The target is the anaerobic ribonucleoside-triphosphate reductase-activating protein from Bacillota. Its binding site consists mostly of loops, with some strand and a short stretch of helix, and mixes hydrophobic side chains with charged ones.

Target sequence: MRYAQIRKTDISNGTGIRTSLFVQGCTRKCKGCFNPETWDFEGGHEWNEQAEEEFLTLTAGEHIAGATILGGEPMEPENRRPVRELLRKLKERCPEKNIWMYSSYLFEEIMEFDPKVLQYLDVLVDGPFVEEKKDLNLRFRGSSNQRIIDVKASLESKTVILLEV

The binder is an antibody Fv, with starting sequences: VH: QVQLQQSGPRLVRPSQTLSLTCAISGDSLSKGDVALSWIRQSPSRGLEWLGRTYPVYPEANDYAVSVKSRITVNPDTSRNQFTLQLNSVTPEDTALYYCAREQLYAGGNLFLYWGQGTLVTVSS VL: QSALTQPASVSGSPGQSITISCTGTSSDGGGFFLVTWYQQHPDKAPKVLLYYVSSRLSGVSSRFSGSKSGNTASLTISGLQAEDQADYHCSSQDSDDRFVFGGGTKLTVL

Backbone model:
Amino acid sequence: MRYAQIRKTDISNGTGIRTSLFVQGCTRKCKGCFNPETWDFEGGHEWNEQAEEEFLTLTAGEHIAGATILGGEPMEPENRRPVRELLRKLKERCPEKNIWMYSSYLFEEIMEFDPKVLQYLDVLVDGPFVEEKKDLNLRFRGSSNQRIIDVKASLESKTVILLEV
Amino acid sequence: QVQLQQSGPRLVRPSQTLSLTCAISGDSLSKGDVALSWIRQSPSRGLEWLGRTYPVYPEANDYAVSVKSRITVNPDTSRNQFTLQLNSVTPEDTALYYCAREQLYAGGNLFLYWGQGTLVTVSS
Amino acid sequence: QSALTQPASVSGSPGQSITISCTGTSSDGGGFFLVTWYQQHPDKAPKVLLYYVSSRLSGVSSRFSGSKSGNTASLTISGLQAEDQADYHCSSQDSDDRFVFGGGTKLTVL
Repeated sequence: MRYAQIRKTDISNGTGIRTSLFVQGCTRKCKGCFNPETWDFEGGHEWNEQAEEEFLTLTAGEHIAGATILGGEPMEPENRRPVRELLRKLKERCPEKNIWMYSSYLFEEIMEFDPKVLQYLDVLVDGPFVEEKKDLNLRFRGSSNQRIIDVKASLESKTVILLEV
Repeated sequence: QVQLQQSGPRLVRPSQTLSLTCAISGDSLSKGDVALSWIRQSPSRGLEWLGRTYPVYPEANDYAVSVKSRITVNPDTSRNQFTLQLNSVTPEDTALYYCAREQLYAGGNLFLYWGQGTLVTVSS
Repeated sequence: QSALTQPASVSGSPGQSITISCTGTSSDGGGFFLVTWYQQHPDKAPKVLLYYVSSRLSGVSSRFSGSKSGNTASLTISGLQAEDQADYHCSSQDSDDRFVFGGGTKLTVL
């Protein structure tokens, strides 16, 4: 896996101040995408033990509410294992921090192909960016078709439960 | 509609503290997703970002390296306001000062809402 | 000096196209360079035209377009009109979310 950026102080991509990881790689290439430079699977930097340790250390900071995984597509097949391993380590080392993930895959699709990822998430923002539905006033979403999902409540109820933000 | 209204003195003597206030209407600073900045503009340096407050998380406030030893940005959520204090001013601090609200957006923030601007002159 | 370099001035005639460049020197994020463009008329605060290189703010004319190649972003104004005469500023953020602005470009419509 490769990544474009670690954002140390991010308030745009989830509640509170977050440490955000922008992964490389995206096959959907949504029209008007905010991060087209993250589409290239060969772009950015190598995700290794040093980068992972840096991310975990930043997320542990006193003023950080949690971590957000986004960028290209975290659920691309090439990214799934490194992302799942990072989420597991976040829960071990930073149990009080919440975890957000953005994916163009729907909750229902992720439940089918990688349900373990959902077990580590507090919030999933799912759905592709749709340029015709973009709205700068949406909190934590690029377009109105995207859903902000309470993952734990949704797993318990076996139905999608939206998070009020 | 979000609106920012600035107030404060327009003349400050060298070595004194420049203090400006920005009042926000149409939004609440008590929300956890608000970031507010001070930006100044001069003919020689153009637009220059000075600093930011996160009103709910003021311990995470951040400042431009060029001014960080002299600047404080303080939120007042009860009055829906925030202030700039710039200590030990010199004539080089003469500028048009703006407050601005960051609009939260994926990938980065932008300044969608600006105050009217306050021209501050630093001279003896 | 600004961390983002813009030409000091650009001019064009009505109906022409012009391009304003914004060149960064940052190596943060392996070339991950997001640019916002602001328009500023005299005695007015800046207002957003484009964000994230090429996305237009709602209500902004399609005559304004943006692109990026390497460390250089470009604002292009096609079908130049008298009201486009203004200052244009580019902006970006570093990995600590600190903002930097270009020096500004004065556009004169002849």

Binder residues carry the label HC (heavy chain) or LC (light chain), and unlabelled residues belong to the target. Numbering runs sequentially along each chain and follows no antibody scheme. All structures and outcomes here are computed predictions that only experiments could confirm.

In the starting design, HC CDR-H2 lies against Ile11, Ile17 and His63, while CDR-H3 reaches Phe34 and Leu136. Salt bridges engage Arg7, Lys8, Glu37 and Arg139. Each variant is made from, and ranked against, the best so far, called the working design.

## Design 1

Proline in place of HC Ala106, with asparagine in place of LC Asp97, ranks higher than the start. Where alanine meets only Phe34, the proline ring in CDR-H3 also reaches Tyr102, Phe140 and Arg141. It plausibly fills this largely aromatic patch better while stiffening the loop. In CDR-L3, asparagine trades a salt bridge with Arg7 for a hydrogen bond to the Thr9 backbone. Either mutation could supply the gain, and both enter the working design.

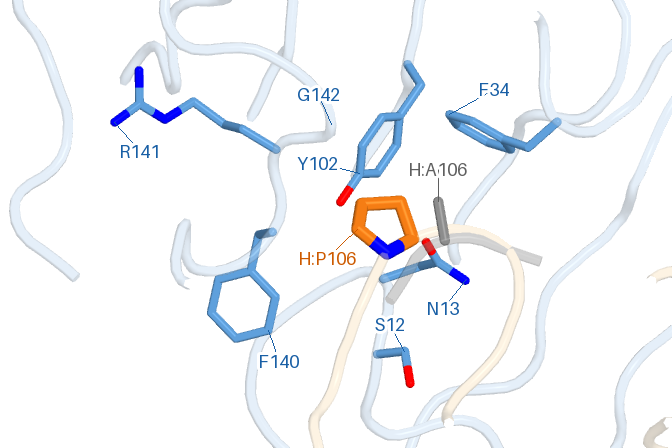
Proline (orange) in place of HC Ala106 (gray), with target residues including Phe34, Tyr102, Phe140 and Arg141 in blue. The close-ups each come from a single predicted structure, whose polar contacts are dashed; the text goes by what most predictions agree on, which may be fewer bonds.

## Design 2

This design puts glutamine in place of HC Tyr57, methionine in place of HC Leu104, glutamate in place of LC Asp96 and histidine in place of LC Asn97. It is strongly disfavored by the calculation. Glutamine keeps Ile17 but loses Gly16, an exposed piece of backbone that a flat ring can cover well. Methionine still meets Ile11, glutamate gains a salt bridge with Lys8, and histidine keeps the Thr9 bond while leaning on Arg7. Added contacts evidently do not guarantee a better design.

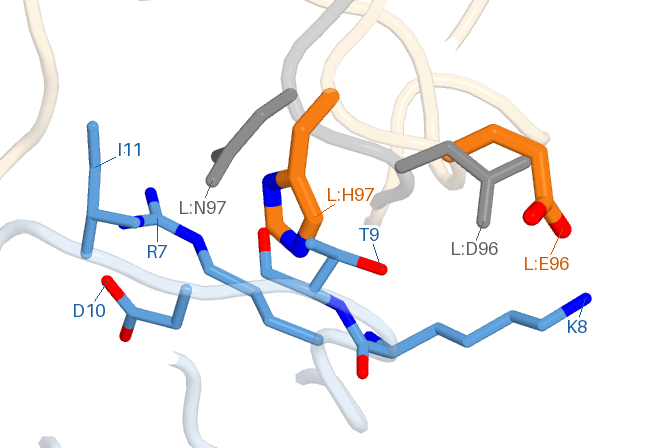
Histidine in place of LC Asn97 and glutamate in place of LC Asp96, with Arg7, Lys8 and Thr9.

## Design 3

With isoleucine in place of HC Tyr105, methionine in place of HC Gly107, valine in place of LC Gly29 and histidine in place of LC Phe33, the ranking is essentially unchanged. Isoleucine gives up tyrosine's packing against Leu136 and Gly142 and its hydrogen bond to the Gly142 backbone. Meanwhile, methionine reaches Phe22 and Asn35, histidine settles against Pro36 and Glu37, and valine finds no lasting partner. Gains and losses may cancel, and the working design stays as it is.

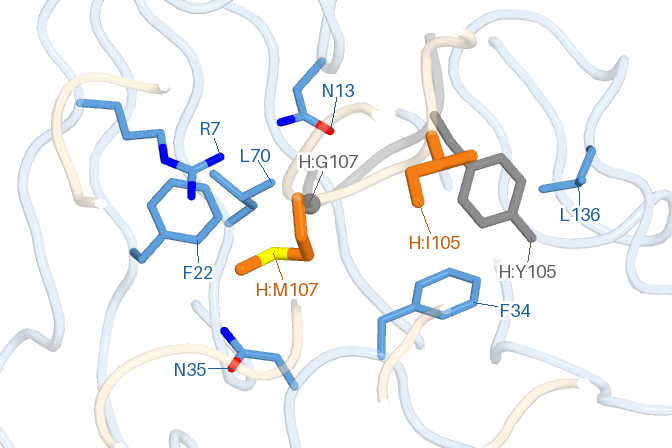
Methionine in place of HC Gly107 and isoleucine in place of HC Tyr105, with Phe22, Phe34, Asn35 and Leu136.

## Design 4

Aspartate in place of HC Gly32, arginine in place of HC Gly108, histidine in place of LC Tyr52 and asparagine in place of LC Ser55 together outperform the working design in silico. In CDR-H1, where glycine has no stable contact, aspartate joins HC Asp33 in pairing with positively charged Arg139. In CDR-L2, asparagine turns a glancing contact with Lys134 into packing and a hydrogen bond, and histidine takes over tyrosine's contact with Phe34. The arginine sits near the like charge of Arg7, a possible cost that the new polar contacts may outweigh. All four mutations are carried forward.

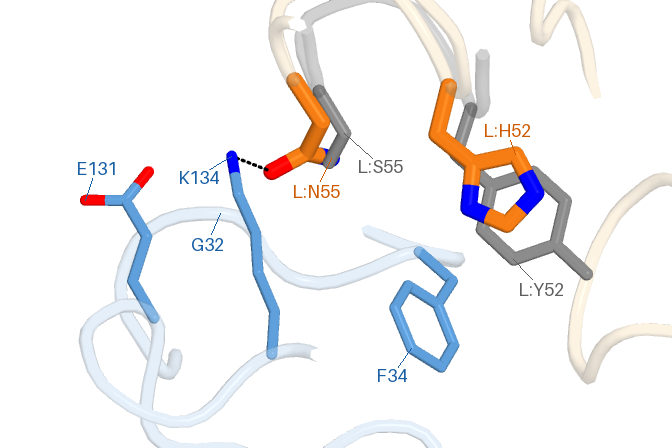
Asparagine in place of LC Ser55 and histidine in place of LC Tyr52, with Phe34, Glu131 and Lys134.

## Design 5

Serine in place of HC Asp32, with valine in place of LC Gly29, is expected to hurt considerably. Neutral serine loses the Arg139 salt bridge, valine stays clear of the target, and HC Leu110 and HC Leu112 come away from Leu136. Since the same valine appears in design 3 without a net penalty, the lost charge is the likelier cause, though it is not tested alone.

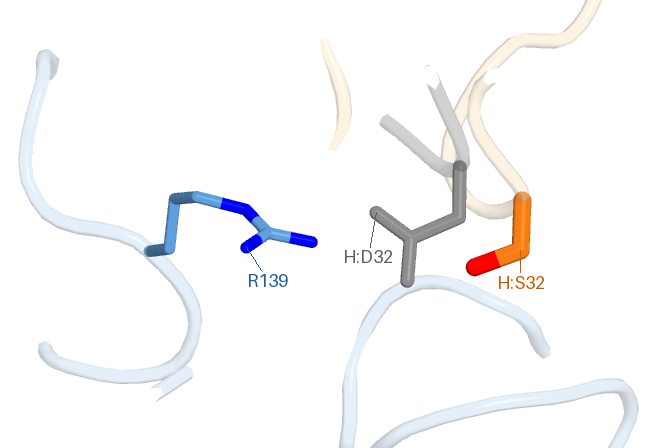
Serine in place of HC Asp32, with Arg139.

## Design 6

A design with valine in place of HC Pro106 and tyrosine in place of HC Leu110 ranks far lower. Valine retains proline's contacts with Phe34, Phe140 and Arg141, although it cannot restrain the backbone in the same way. Tyrosine only grazes Leu136, against which leucine packs, and HC Leu112 loses Leu136 too. A looser CDR-H3, poorer cover of that hydrophobic side chain, or both may be responsible.

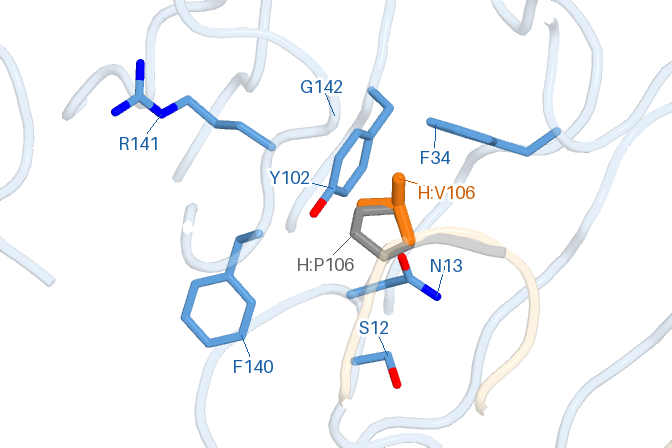
Valine in place of HC Pro106, with Phe34, Phe140 and Arg141.

## Design 7

Here asparagine in place of HC Gln103 accompanies glutamate in place of LC Gly31, leucine in place of LC Phe32 and glutamine in place of LC Ser95. The combination underperforms in silico. The CDR-L1 phenylalanine spans Ala4, Gln5, Phe22, Asn35 and Thr38, whereas leucine merely brushes Glu37. Asparagine, shorter than the glutamine it replaces, loses the hydrogen bond to the Leu136 backbone. The binder shifts on the target, and new hydrogen bonds from LC Glu31 to His45 and between the LC Gln95 and Lys8 backbones apparently do not compensate.

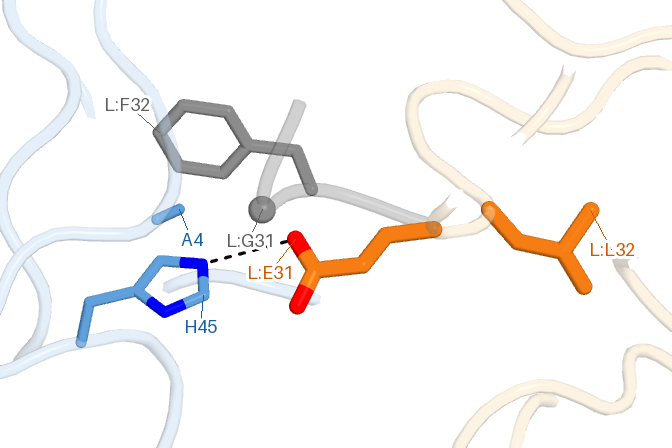
Leucine in place of LC Phe32 and glutamate in place of LC Gly31, with Ala4 and His45 and the old binder overlaid on the new pose.

## Design 8

Phenylalanine in place of HC Ala60, with leucine in place of HC Phe111, is disfavored by the calculation. The new CDR-H2 ring extends alanine's contact with Ile17 to Thr9, His63 and Ile64. However, HC Tyr105 loses Gly142 and HC Pro106 loses Phe140. Neither residue at HC position 111 steadily touches the target, so any effect there is probably indirect, perhaps through the shape of CDR-H3.

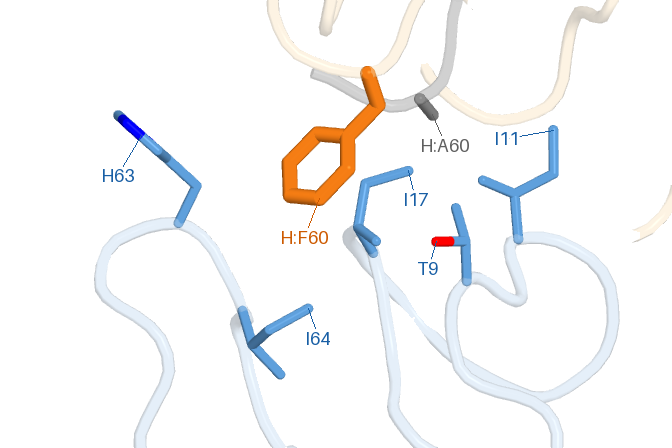
Phenylalanine in place of HC Ala60, with Thr9, Ile17, His63 and Ile64.

## Design 9

The mutations are phenylalanine in place of HC Tyr57, isoleucine in place of HC Tyr105, glutamine in place of HC Gly107 and methionine in place of LC Ser95. Together they rank much lower. Phenylalanine preserves the Gly16 and Ile17 contacts, and glutamine adds a hydrogen bond to Asn35. Isoleucine, however, surrenders tyrosine's hold on Phe34, Leu136 and Gly142, and methionine only skims Gln5, where serine fits closely. HC Pro106 also leaves Phe140 and Arg141, suggesting a poorly seated CDR-H3.

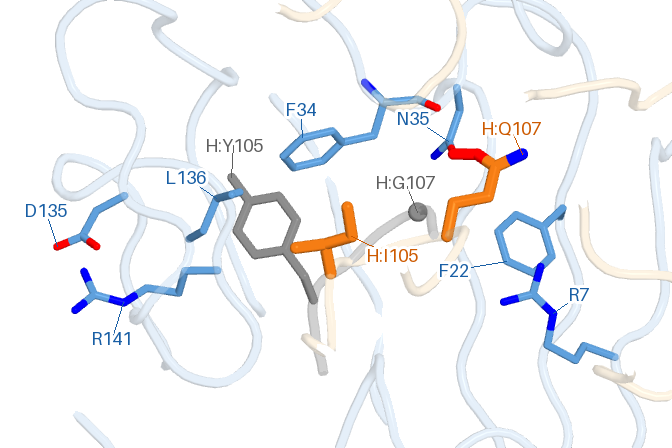
Isoleucine in place of HC Tyr105 and glutamine in place of HC Gly107, with Phe22, Phe34, Asn35 and Leu136.

## Design 10

Pairing histidine in place of HC Gln103 with asparagine in place of LC Phe33 is expected to hurt. The local contacts do not explain why: histidine keeps the bond to the Leu136 backbone, and asparagine, like phenylalanine, hardly meets Glu37. The cost may lie nearby, where HC Tyr105 releases Gly142 and HC Leu110 releases Leu136.

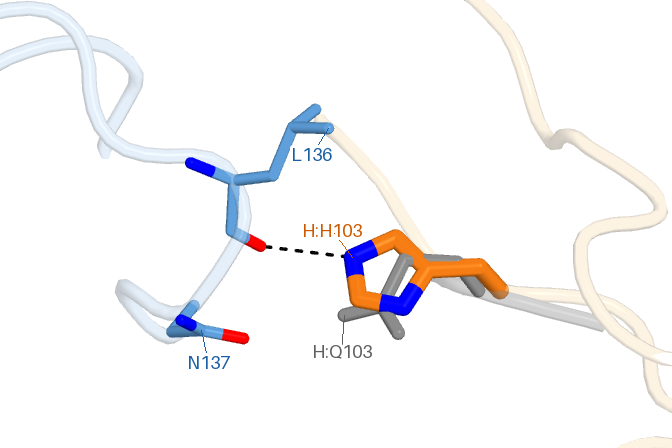
Histidine in place of HC Gln103, with Leu136 and Asn137.

## Design 11

With leucine in place of HC Ala60 and isoleucine in place of HC Tyr105, the design underperforms in silico. Leucine adds His63 to alanine's Ile17 contact. Isoleucine keeps Phe34 but, lacking tyrosine's length and hydroxyl, loses Leu136 and Gly142. The binder changes position, and HC Pro106 parts from Phe140 and Arg141. Extra packing at CDR-H2 seems too little to offset these losses.

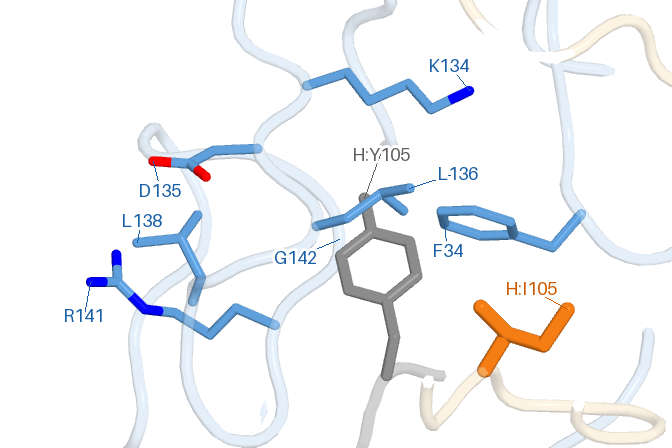
Isoleucine in place of HC Tyr105, with Phe34, Leu136, Arg141 and Gly142.

## Design 12

Methionine in place of HC Tyr57, valine in place of HC Arg108, lysine in place of LC Phe33 and isoleucine in place of LC Leu57 are, as a set, heavily disfavored by the calculation. Methionine keeps Ile17 and exchanges Gly16 for His63, while both LC positions remain marginal. Valine removes the positive charge beside Arg7, but HC Leu110 and HC Leu112 lose Leu136, and HC Ala60 lifts off Ile17. Lost packing may outweigh any electrostatic relief.

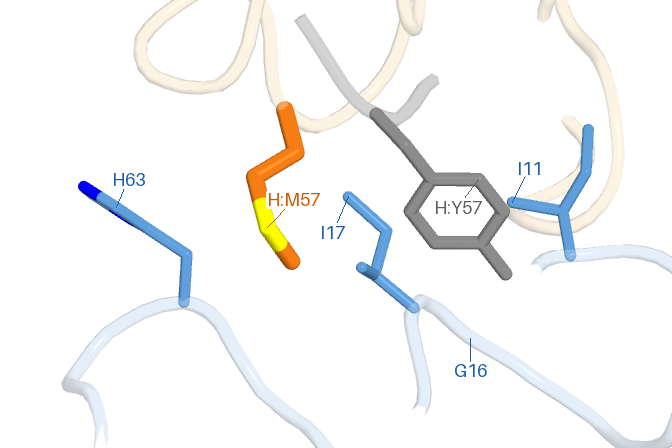
Methionine in place of HC Tyr57, with Gly16, Ile17 and His63.

## Design 13

Histidine in place of HC Tyr57, with leucine in place of LC Asn97, ranks lower. The smaller ring meets Ile17 but no longer covers Gly16. Leucine rests against Arg7, and asparagine's hydrogen bond to the Thr9 backbone disappears. Either loss could contribute.

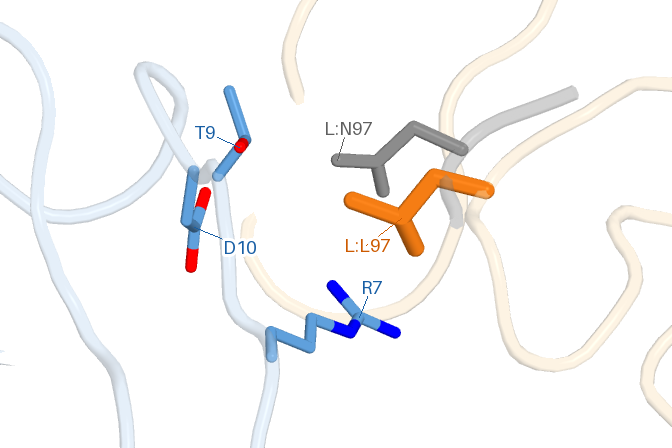
Leucine in place of LC Asn97, with Arg7, Thr9 and Asp10.

## Design 14

This design has alanine in place of HC Glu59, phenylalanine in place of HC Leu112, alanine in place of LC Gly30 and methionine in place of LC Ser95. It underperforms by a wide margin in silico. The HC mutations remove packing against His63 and Leu136, respectively, and HC Gln103 loses its bond to the Leu136 backbone. LC Ala30 loses glycine's faint contacts, and methionine again scarcely engages Gln5. The penalty may be the sum of these scattered losses.

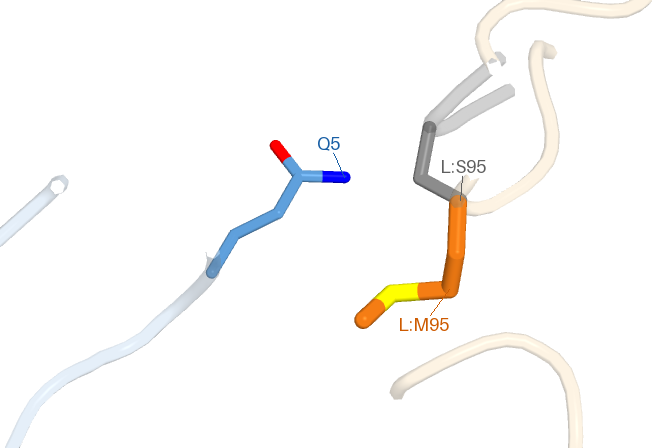
Methionine in place of LC Ser95, with Gln5.

## Design 15

Lysine in place of HC Leu112, with aspartate in place of LC Gly29, is expected to hurt. Lysine abandons leucine's contact with Leu136, as phenylalanine does in design 14, suggesting that both shape and hydrophobicity matter here. Aspartate, like glycine, stays at the fringe near Gln5. HC Tyr105 also loses Gly142, and HC Pro106 loses Phe140.

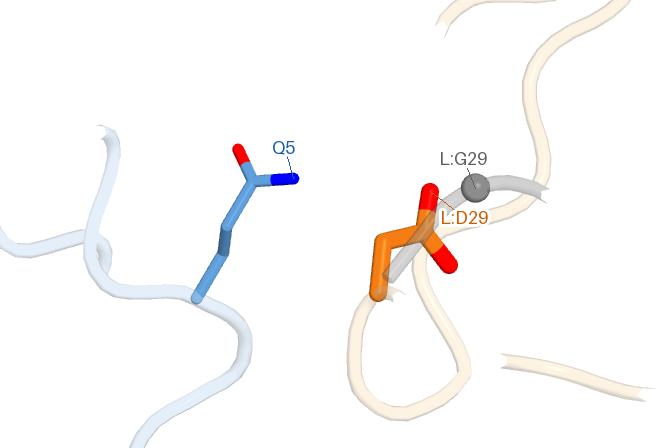
Aspartate in place of LC Gly29, with Gln5 and the old binder overlaid on the new pose.

## What the target asks of a binder

Design 4 is the best of the series and ranks far higher than the start, with a confidently predicted interface. It carries HC Asp32, HC Pro106, HC Arg108, LC His52, LC Asn55 and LC Asn97.

Its sequences are: VH: QVQLQQSGPRLVRPSQTLSLTCAISGDSLSKDDVALSWIRQSPSRGLEWLGRTYPVYPEANDYAVSVKSRITVNPDTSRNQFTLQLNSVTPEDTALYYCAREQLYPGRNLFLYWGQGTLVTVSS VL: QSALTQPASVSGSPGQSITISCTGTSSDGGGFFLVTWYQQHPDKAPKVLLYHVSNRLSGVSSRFSGSKSGNTASLTISGLQAEDQADYHCSSQDSDNRFVFGGGTKLTVL

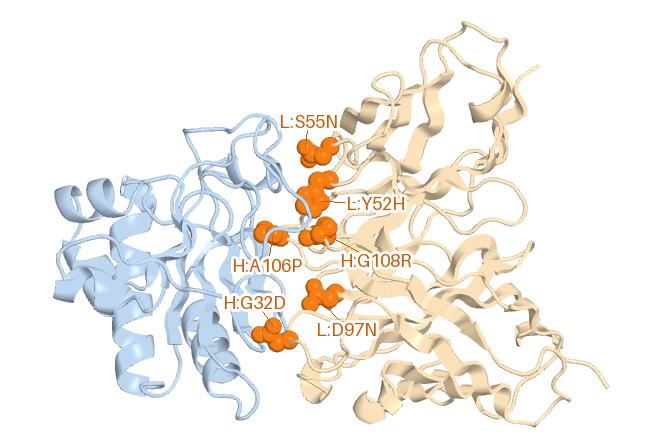
The whole final complex, with the target pale blue, the binder pale orange and side chains that differ from the start as orange spheres.

Because every design combines mutations, preferences at single positions remain inferences. The predictions favor a CDR-H3 seated against Phe34 and the loop from Leu136 to Gly142. HC Pro106 supplies a compact ring, HC Tyr105 and HC Gln103 bond to the target backbone, and HC Leu110 and HC Leu112 cover Leu136 with aliphatic side chains.

Around this center, they favor acidic HC Asp32 and HC Asp33 facing Arg139, with aromatic HC Tyr57 over Gly16 and Ile17 and LC Phe32 beside Phe22. Small polar side chains suit the LC contacts: LC Asn55 at Lys134, LC Ser95 at Gln5 and LC Asn97 at Thr9.

The predictions disfavor designs that remove the acid at HC position 32, uncover Leu136, or add bulk at HC position 60 while CDR-H3 loses its hold. Above all, they favor keeping the contacts with the Leu136 to Gly142 loop over trading them for new packing elsewhere.